The binder covers a surface of the redoxin domain-containing protein from a Thermoleophilia bacterium that is built mostly from loops, with short stretches of helix at its edges. Proline, leucine and phenylalanine side chains lie there alongside polar and charged ones.

Target sequence: MALTVGDKAPDFTLKSNAQEEVTLSQELTKGPVVLAFFPLAFSGVCTKQFTDMGRDVDAWSENGARVFGVSVDHAYSLDAFAKSVGAEGITFLSDFQPRGEVAKKYGVFLDGPGITTRAMFVIDQGGKITHAEAMDAPPDMPDVEAARAAACAL

The starting design is a 67-residue minibinder with three helices: SEEERLREEAREIFEIAFNELEDFLILSSEEVRRAAFEDYFELFFINYKELGEEKALENLKKWIKNT

Backbone model:
């Protein structure tokens, strides 16, 4: 079951599209974190989502929040994706191996198709989830604006 | 090796399906297309080994059309 507001965000370390390790607890020392889980790079809905979010990235950072996109794609593919959609300021994290391990901790992994559903989590510096929306079906888009408002309120 | 043989079999199956489905993806260049091909193949191959050809193809179609 997907995590909800008030839950402690599970810690993790994932490789980014820049081939660097990113640890949630370390990032939380710097500011709030937004996690945007998505099914797969290069698909139509995912491309639309991150083109739009990448365009608006400065609006997310008013309170020092950092935005991460998370999927089961491997890091090299995520780097190609990030460049193709022009998503400056968004770091993409590879939940590739073990496949979907972080998505499972957040309750957003779809075992049947073996991909992550689309979900948004906002996490304060104390590690508490302050906004959570996980879609039942991969084509469904979360309320990205509500997540941004939640991040800006921190 | 057996892994290499299975991978070659899976790649042949995958390539046919991917070529038929790729127009549903947003592939802005040949470089991006190549990256998408290898990415989706690795995910497909995991399913191929664990779930078999039929389910792996079913999932591939869902991935490309429904995300």
């Amino acid at each position: 079951m997907a995590l909800t507001v008030g839950d402690k965000a599970p810690d993790f370390t994932l490789k980014s599209n820049a081939q660097e390790e990113v640890t949630l607890s370390q990032e939380l020392t710097k500011g709030p974190v937004v996690l945007a889980f998505f099914p797969l790079a290069f698909s139509g809905v995912c491309t639309k989502q991150f083109t739009d979010m990448g365009r608006d990235v400065d609006a997310w950072s008013e309170n020092g929040a950092r935005v991460f996109g998370v999927s089961v794609d491997h890091a090299y593919s995520l780097d190609a994706f990030a460049k193709s959609v022009g998503a400056e300021g968004i770091t993409f994290l590879s939940d590739f191996q073990p496949r979907g391990e972080v998505a499972k901790k957040y309750g957003v992994f779809l075992d049947g198709p073996g991909i992550t559903t689309r979900a948004m989590f906002v996490i304060d510096q104390g590690g508490k989830i302050t906004h959570a929306e996980a879609m039942d079906a991969p084509p469904d888009m979360p309320d990205v604006e509500a997540a941004r408002a939640a991040a800006c309120a921190l | 090796s057996e892994e290499e043989r299975l991978r070659e079999e899976a790649r042949e199956i995958f390539e046919i399906a991917f070529n038929e489905l790729e127009d549903f993806l947003i592939l802005s260049s040949e470089e991006v297309r190549r990256a998408a091909f290898e990415d989706y193949f690795e995910l497909f191959f995991i399913n191929y080994k664990e779930l078999g050809e039929e389910k792996a193809l079913e999932n591939l179609k869902k991935w490309i059309k429904n995300t």

Every structure and binding outcome described here is computed, and none is measured. Each design is made from the current lead, which at first is the starting design, and is compared with it.

## Design 1: Asp39 to Ser

Binder Asp39, in helix 2, becomes Ser. The aspartate hydrogen-bonds to target Ser77 and the His74 backbone, and lies against the like-charged Asp73. The swap decreases the binder's predicted affinity. No reliable binding mode emerges, possibly because serine is too short to keep those hydrogen bonds.

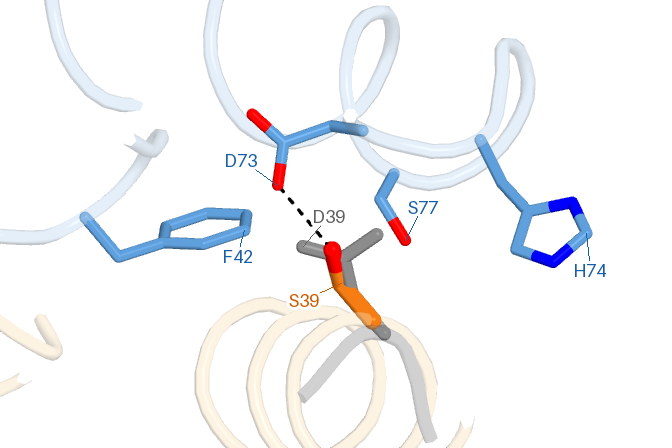
Asp39 to Ser beside target Phe42, Asp73, His74 and Ser77, with the old side chain gray, the new one orange and target residues blue. Each close-up shows one of several predicted models, with close polar atoms joined by dashes; some don't hold up in repeat predictions, and the text doesn't count them.

## Design 2: Glu12 to Lys

Binder Glu12, in helix 1, has no stable contact with the target and becomes Lys. Predicted recognition is about equal to that of the current lead, which stays. Lysine also makes no lasting contact, which probably explains why reversing the charge matters so little.

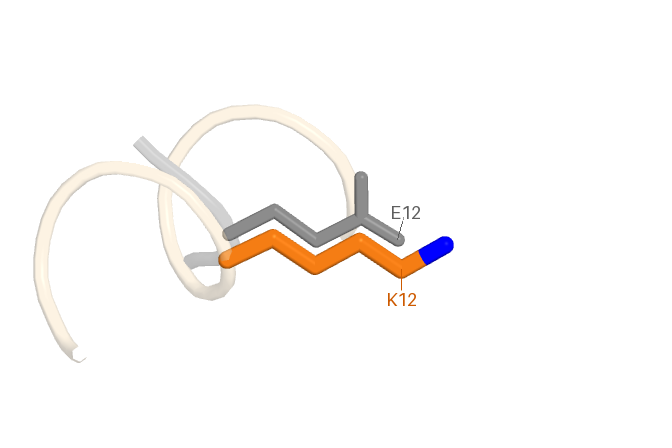
Glu12 to Lys, with no target residue near enough to draw.

## Design 3: Tyr40 to Lys, Leu43 to Ile, Thr67 to Val

In helix 2, Tyr40 rests on target Leu40 and hydrogen-bonds to the Ala41 backbone, while Leu43 meets target Val72 and Arg99. The binder's last residue, Thr67, touches target Pro39 and hydrogen-bonds to Ser43, Val45, Cys46 and Arg118, mostly through its backbone. With Lys, Ile and Val in their places, modelled binding is inferior to that of the current lead. The complex is too uncertain to interpret, and no single swap can be blamed.

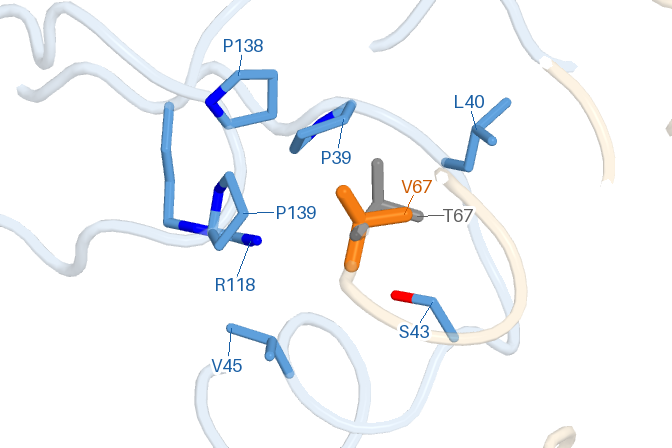
Thr67 to Val near target Pro39, Ser43, Val45 and Arg118.

## Design 4: Leu25 to Val, Leu27 to Phe, Ser28 to Ala

These swaps fall in the loop after helix 1, where Leu25 contacts target Ser43, Leu27 contacts Phe42 and Ser28 grazes Ser84. Once they are made, the predicted interaction is undermined. The binder cannot be placed with confidence; the new side chains may together disturb the loop's fit.

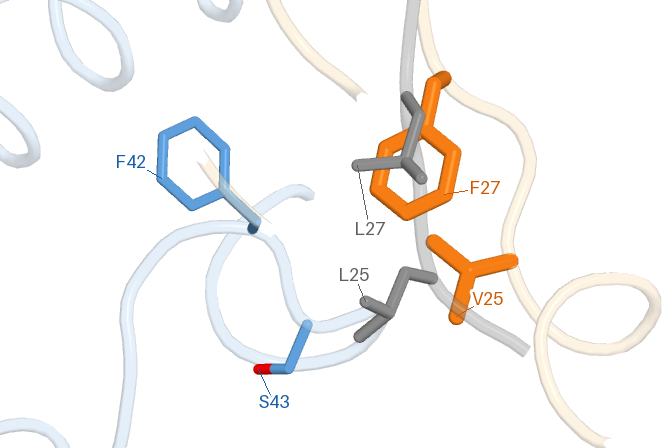
Leu25 to Val and Leu27 to Phe beside target Phe42 and Ser43.

## Design 5: Glu42 to Lys, Leu43 to Gly, Thr67 to Ala

Binder Glu42 has no consistent target contact, Leu43 lies on target Val72 and Arg99, and Thr67 hydrogen-bonds around target Ser43. Following these swaps, the target is expected to be bound worse than by the current lead. No dependable complex results. Glycine removes a side chain and tends to loosen helices, but its effect is not isolated here.

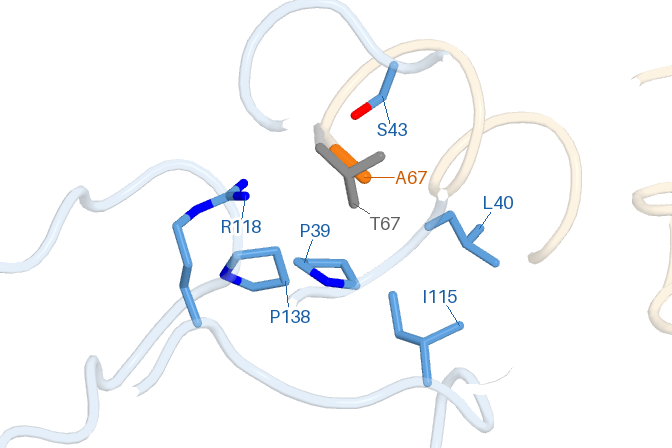
Thr67 to Ala near target Pro39, Ser43 and Arg118.

## Design 6: Ile46 to Glu, Lys62 to Phe, Asn66 to His

Ile46, in helix 2, leans on target Arg99. In helix 3, Lys62 has no regular partner and Asn66 brushes target Pro138 and Pro139. Together the swaps greatly increase predicted affinity, and this design becomes the current lead.

Glu46 forms a salt bridge with Arg99, Phe62 lies against target Pro113 and Pro138, and His66 remains peripheral. An acid complements arginine and aromatic rings stack well on proline, so either contact may contribute, though their shares cannot be separated.

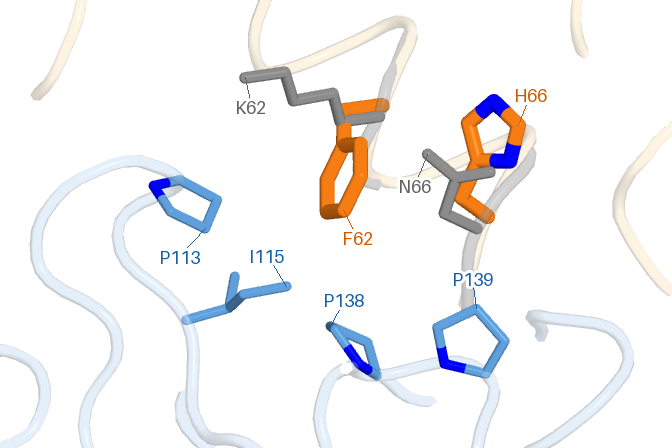
Lys62 to Phe and Asn66 to His beside target Pro113, Ile115, Pro138 and Pro139.

## Design 7: Asp39 to Asn

Asn replaces binder Asp39, removing the charge that sits by target Asp73, His74 and Ser77. Predicted recognition is much poorer than in the current lead. Asn39 hydrogen-bonds to Asp73 and Ser77, but the bond to the His74 backbone disappears, as does that between binder Asn47 and target Arg99. A carboxylate is a strong acceptor for backbone amides, a role that apparently outweighs the nearby repulsion.

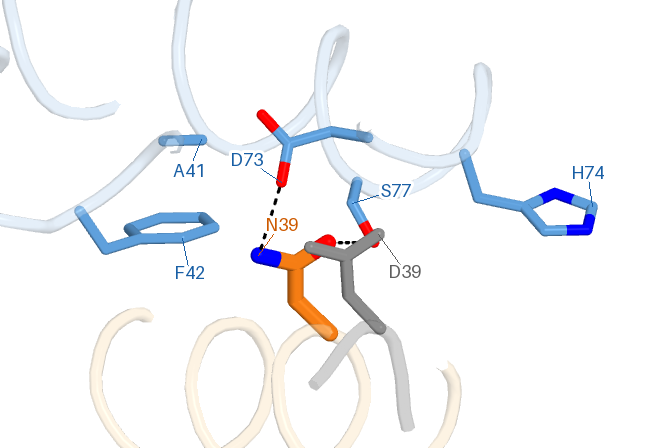
Asp39 to Asn among target Phe42, Asp73, His74 and Ser77.

## Design 8: Tyr40 to Phe

Binder Tyr40, which contacts target Leu40 and hydrogen-bonds to the Ala41 backbone, loses its hydroxyl. Set against the current lead, the variant shows far inferior computed binding. Phe40 only skims those residues, and the binder loop at positions 25 to 27 loses contacts with target Phe42 and Ser43. The hydroxyl probably fixes the ring in place and helps seat that loop.

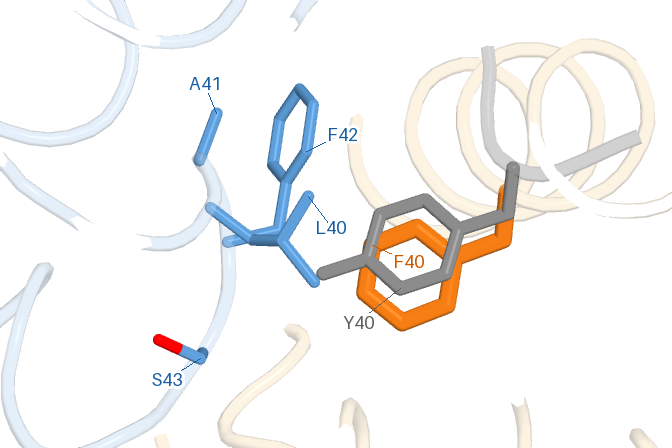
Tyr40 to Phe beside target Leu40, Ala41, Phe42 and Ser43.

## Design 9: Phe24 to Gln

Binder Phe24, in helix 1, makes only glancing contact with target Gly44. Once it becomes Gln, the predicted interaction is roughly preserved, and the current lead stays. Glutamine is equally marginal, while binder Phe62 picks up target Ile115. Position 24 seems too peripheral for its polarity to matter much.

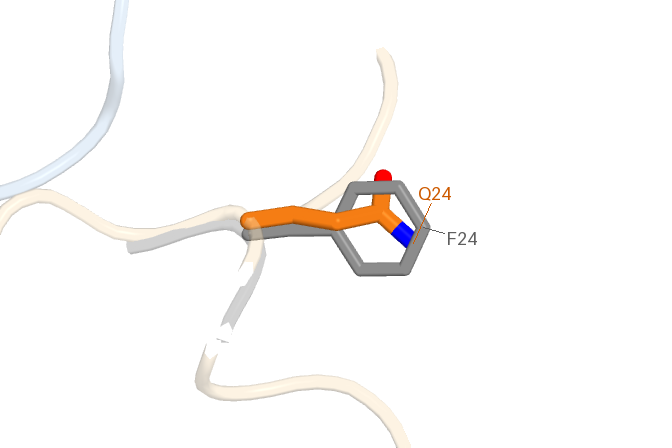
Phe24 to Gln, with no target residue within drawing range.

## Design 10: Ile26 to Val

Binder Ile26 forms a backbone-to-backbone hydrogen bond with target Phe42 and rests on Thr47. Following the swap to Val, the target is predicted to be bound better, and this design becomes the current lead. Valine, one carbon smaller, keeps the same contacts, so they do not explain the gain.

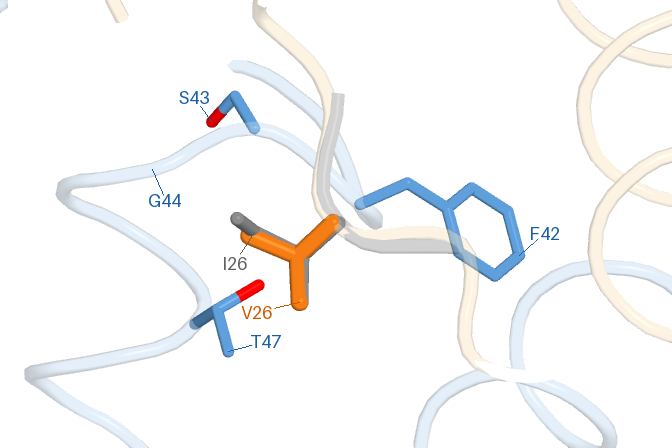
Ile26 to Val beside target Phe42, Ser43, Gly44 and Thr47.

## Design 11: Leu25 to Phe, Ser28 to Tyr, Asp39 to Thr

Aromatic rings replace binder Leu25, on target Ser43, and Ser28, at the edge of Ser84. Thr replaces Asp39, the partner of target His74 and Ser77. These changes sharply decrease predicted affinity. No trustworthy arrangement is found. Losing the carboxylate would fit the earlier results at position 39, but the bulkier loop could also be responsible.

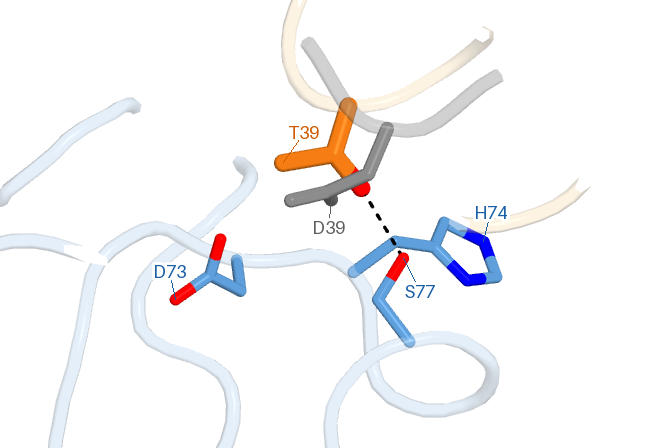
Asp39 to Thr beside target Asp73, His74 and Ser77.

## Design 12: Ala35 to Met

Ala35, in helix 2, hydrogen-bonds through its backbone to target Ser77. In the Met variant, modelled recognition is poorer than in the current lead. Methionine reaches target Tyr76 and Ala80, but the Ser77 bond goes, and target Arg99 loses its packing with binder Glu46 and its hydrogen bond with Asn47. The longer side chain may shift the helix.

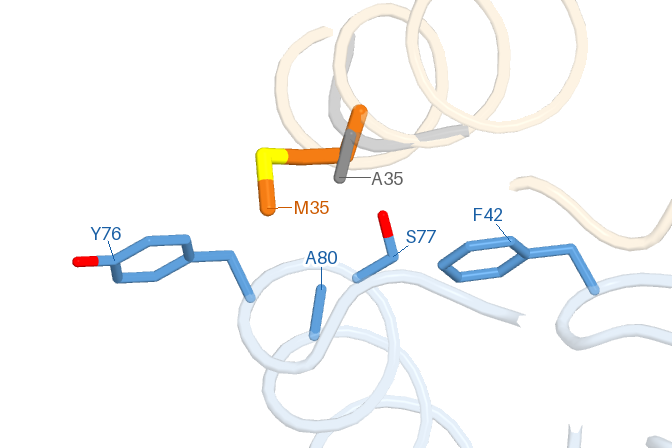
Ala35 to Met near target Phe42, Tyr76, Ser77 and Ala80.

## Design 13: Asn47 to Asp

Asn47, in helix 2, hydrogen-bonds to target Arg99 and becomes Asp. Compared with the current lead, the variant has superior predicted binding and takes its place. Asp47 forms a salt bridge with Arg99, alongside that of Glu46. Adding charge at nearly the same size likely outweighs the loss of some Glu46 packing and of the bond from binder Asn59 to the target Gly112 backbone.

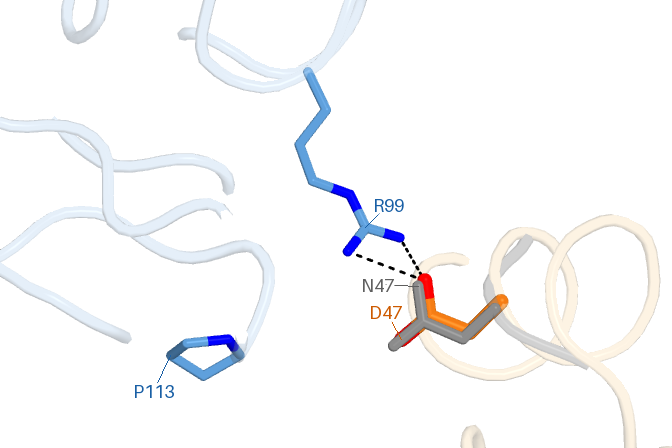
Asn47 to Asp near target Arg99 and Pro113.

## Design 14: Leu43 to Asp

Binder Leu43 nestles against target Val72, Phe96 and Arg99, and its backbone hydrogen-bonds to Arg99. Once it becomes Asp, the computed interaction is severely undermined. Asp43 pairs with Arg99, but the nonpolar packing vanishes, along with the Glu46 and Asp47 salt bridges and the bond from Asp39 to the target His74 backbone. The new acid seems to compete with its neighbours while leaving a hydrophobic site unfilled.

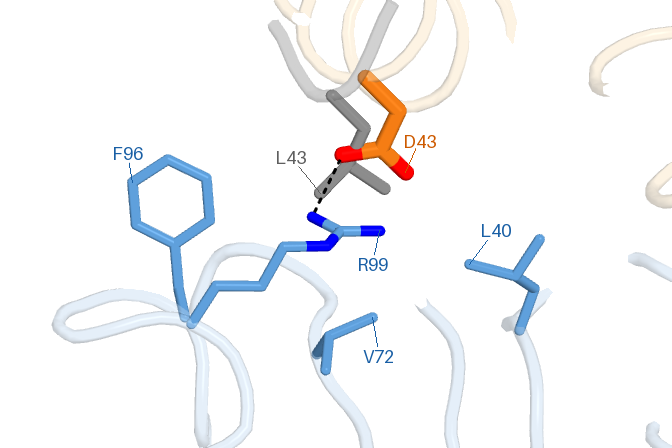
Leu43 to Asp among target Leu40, Val72, Phe96 and Arg99.

## Design 15: Leu43 to Phe

The same leucine, against target Val72, Phe96 and Arg99, becomes Phe. The target is then expected to be bound far worse than by the current lead. The ring additionally reaches target Leu40 and Asp73, but the backbone bond to Arg99 is lost and binder Val32 leaves target Ser84. The site appears to select for leucine's size and shape as well as its hydrophobicity.

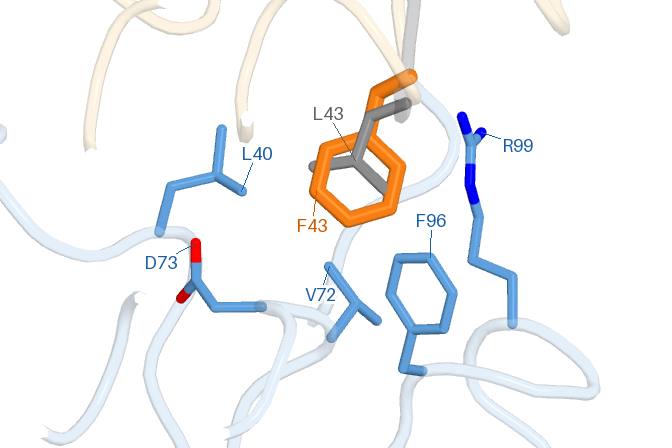
Leu43 to Phe among target Leu40, Val72, Asp73, Phe96 and Arg99.

## Design 16: Asn59 to Pro

Asn59, in helix 3, lies against target Pro113. The swap to Pro greatly decreases predicted affinity. Position 59 loses contact, and binder Phe62 parts from target Pro113, Ile115 and Pro138, although Trp63 moves onto the two prolines. Proline lacks the amide hydrogen needed within a helix and probably distorts this one.

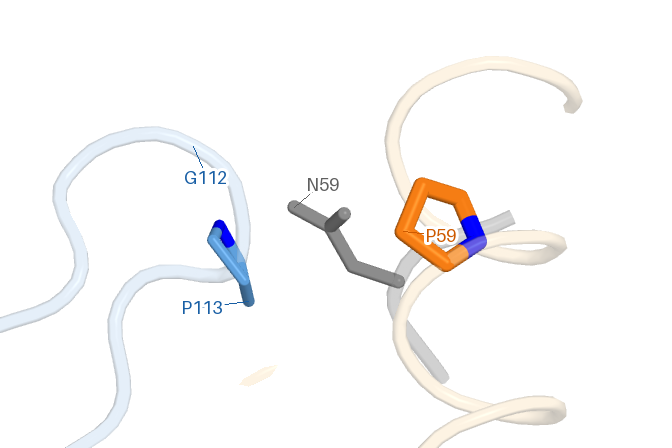
Asn59 to Pro beside target Gly112 and Pro113.

## Design 17: Asp39 to Glu

Binder Asp39, hydrogen-bonded to target Ser77 and the His74 backbone, is lengthened with its charge intact. Predicted recognition is poorer than in the current lead. Glu39 keeps those contacts and adds a hydrogen bond to the His74 side chain, so the contacts do not account for the decline. The longer, more flexible side chain may fit less comfortably.

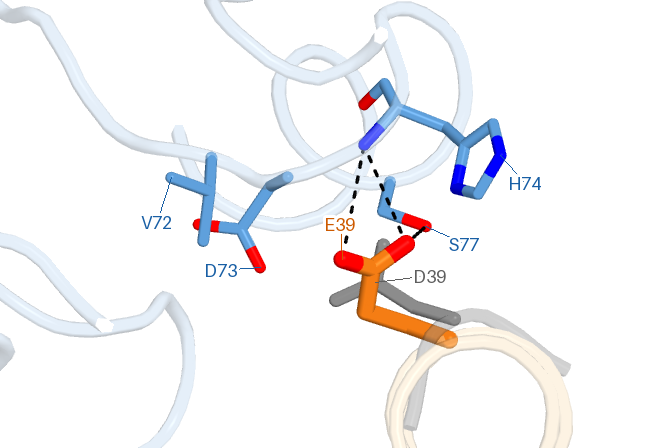
Asp39 to Glu beside target Val72, Asp73, His74 and Ser77.

## Design 18: Thr67 to Phe

Phe replaces binder Thr67, which touches target Pro39 and hydrogen-bonds to Ser43, Val45, Cys46 and Arg118. Set against the current lead, its modelled binding is inferior. The ring lies on target Pro39, Ile115 and Pro138, but only Val45 remains as a hydrogen-bond partner, and binder Phe62 loses Ile115. Despite new contacts from helix 2 to target His74 and Tyr76, the packing apparently cannot replace the polar network around threonine.

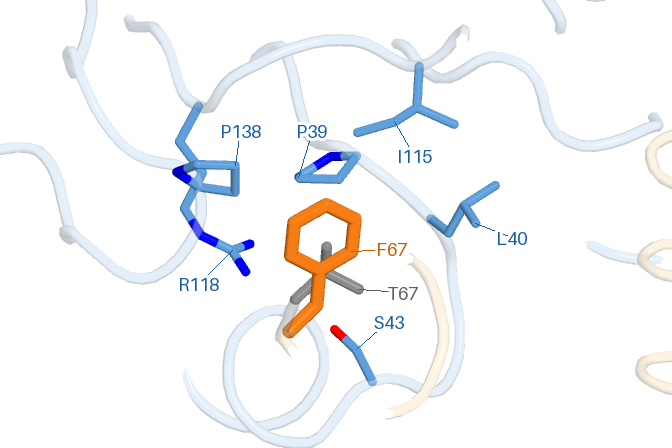
Thr67 to Phe among target Pro39, Ser43, Ile115, Arg118 and Pro138.

## The final design

The best design overall is design 13, carrying Ile26 to Val, Ile46 to Glu, Lys62 to Phe, Asn66 to His and Asn47 to Asp. It is predicted to bind far better than the starting design, and its interface is modelled with confidence.

Final sequence: SEEERLREEAREIFEIAFNELEDFLVLSSEEVRRAAFEDYFELFFEDYKELGEEKALENLKFWIKHT

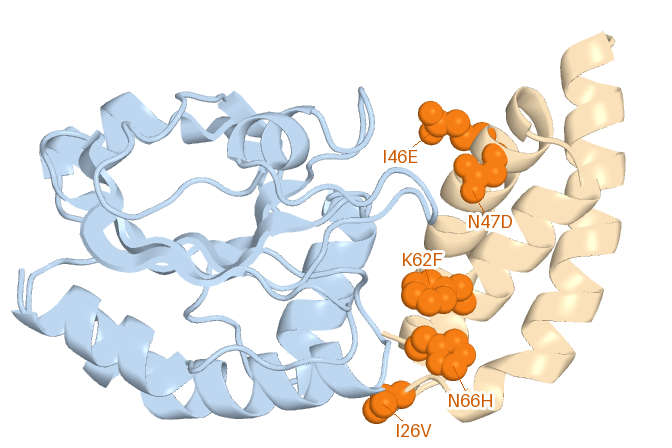
The final complex, with the target pale blue, the binder pale orange and side chains that differ from the start as orange spheres.

## What the target wants from a binder

Along helix 2, the predictions favor aspartate at 39 for target Ser77 and the His74 backbone, despite the nearby Asp73. They favor tyrosine at 40, with its hydroxyl on the target Ala41 backbone, and leucine at 43 against target Val72 and Phe96. Acids at 46 and 47 complement target Arg99, although only the one at 47 is tested alone.

Around target Phe42, the favored design places Leu25, Val26, Val32 and Ala36, with valine preferred to isoleucine at 26. An unbroken helix 3 presents aromatic side chains at 62 and 63 to the patch around target Pro113 and Ile115, and the small, polar Thr67 hydrogen-bonds to Ser43 and its neighbours. Positions 12 and 24 tolerate the swaps tried.

The predictions argue against neutralizing or lengthening Asp39, removing the Tyr40 hydroxyl, putting an acid or an aromatic ring at 43, adding bulk at 35 or 67, and placing proline within helix 3. On this surface, extra contacts at one position often come at the expense of established ones elsewhere.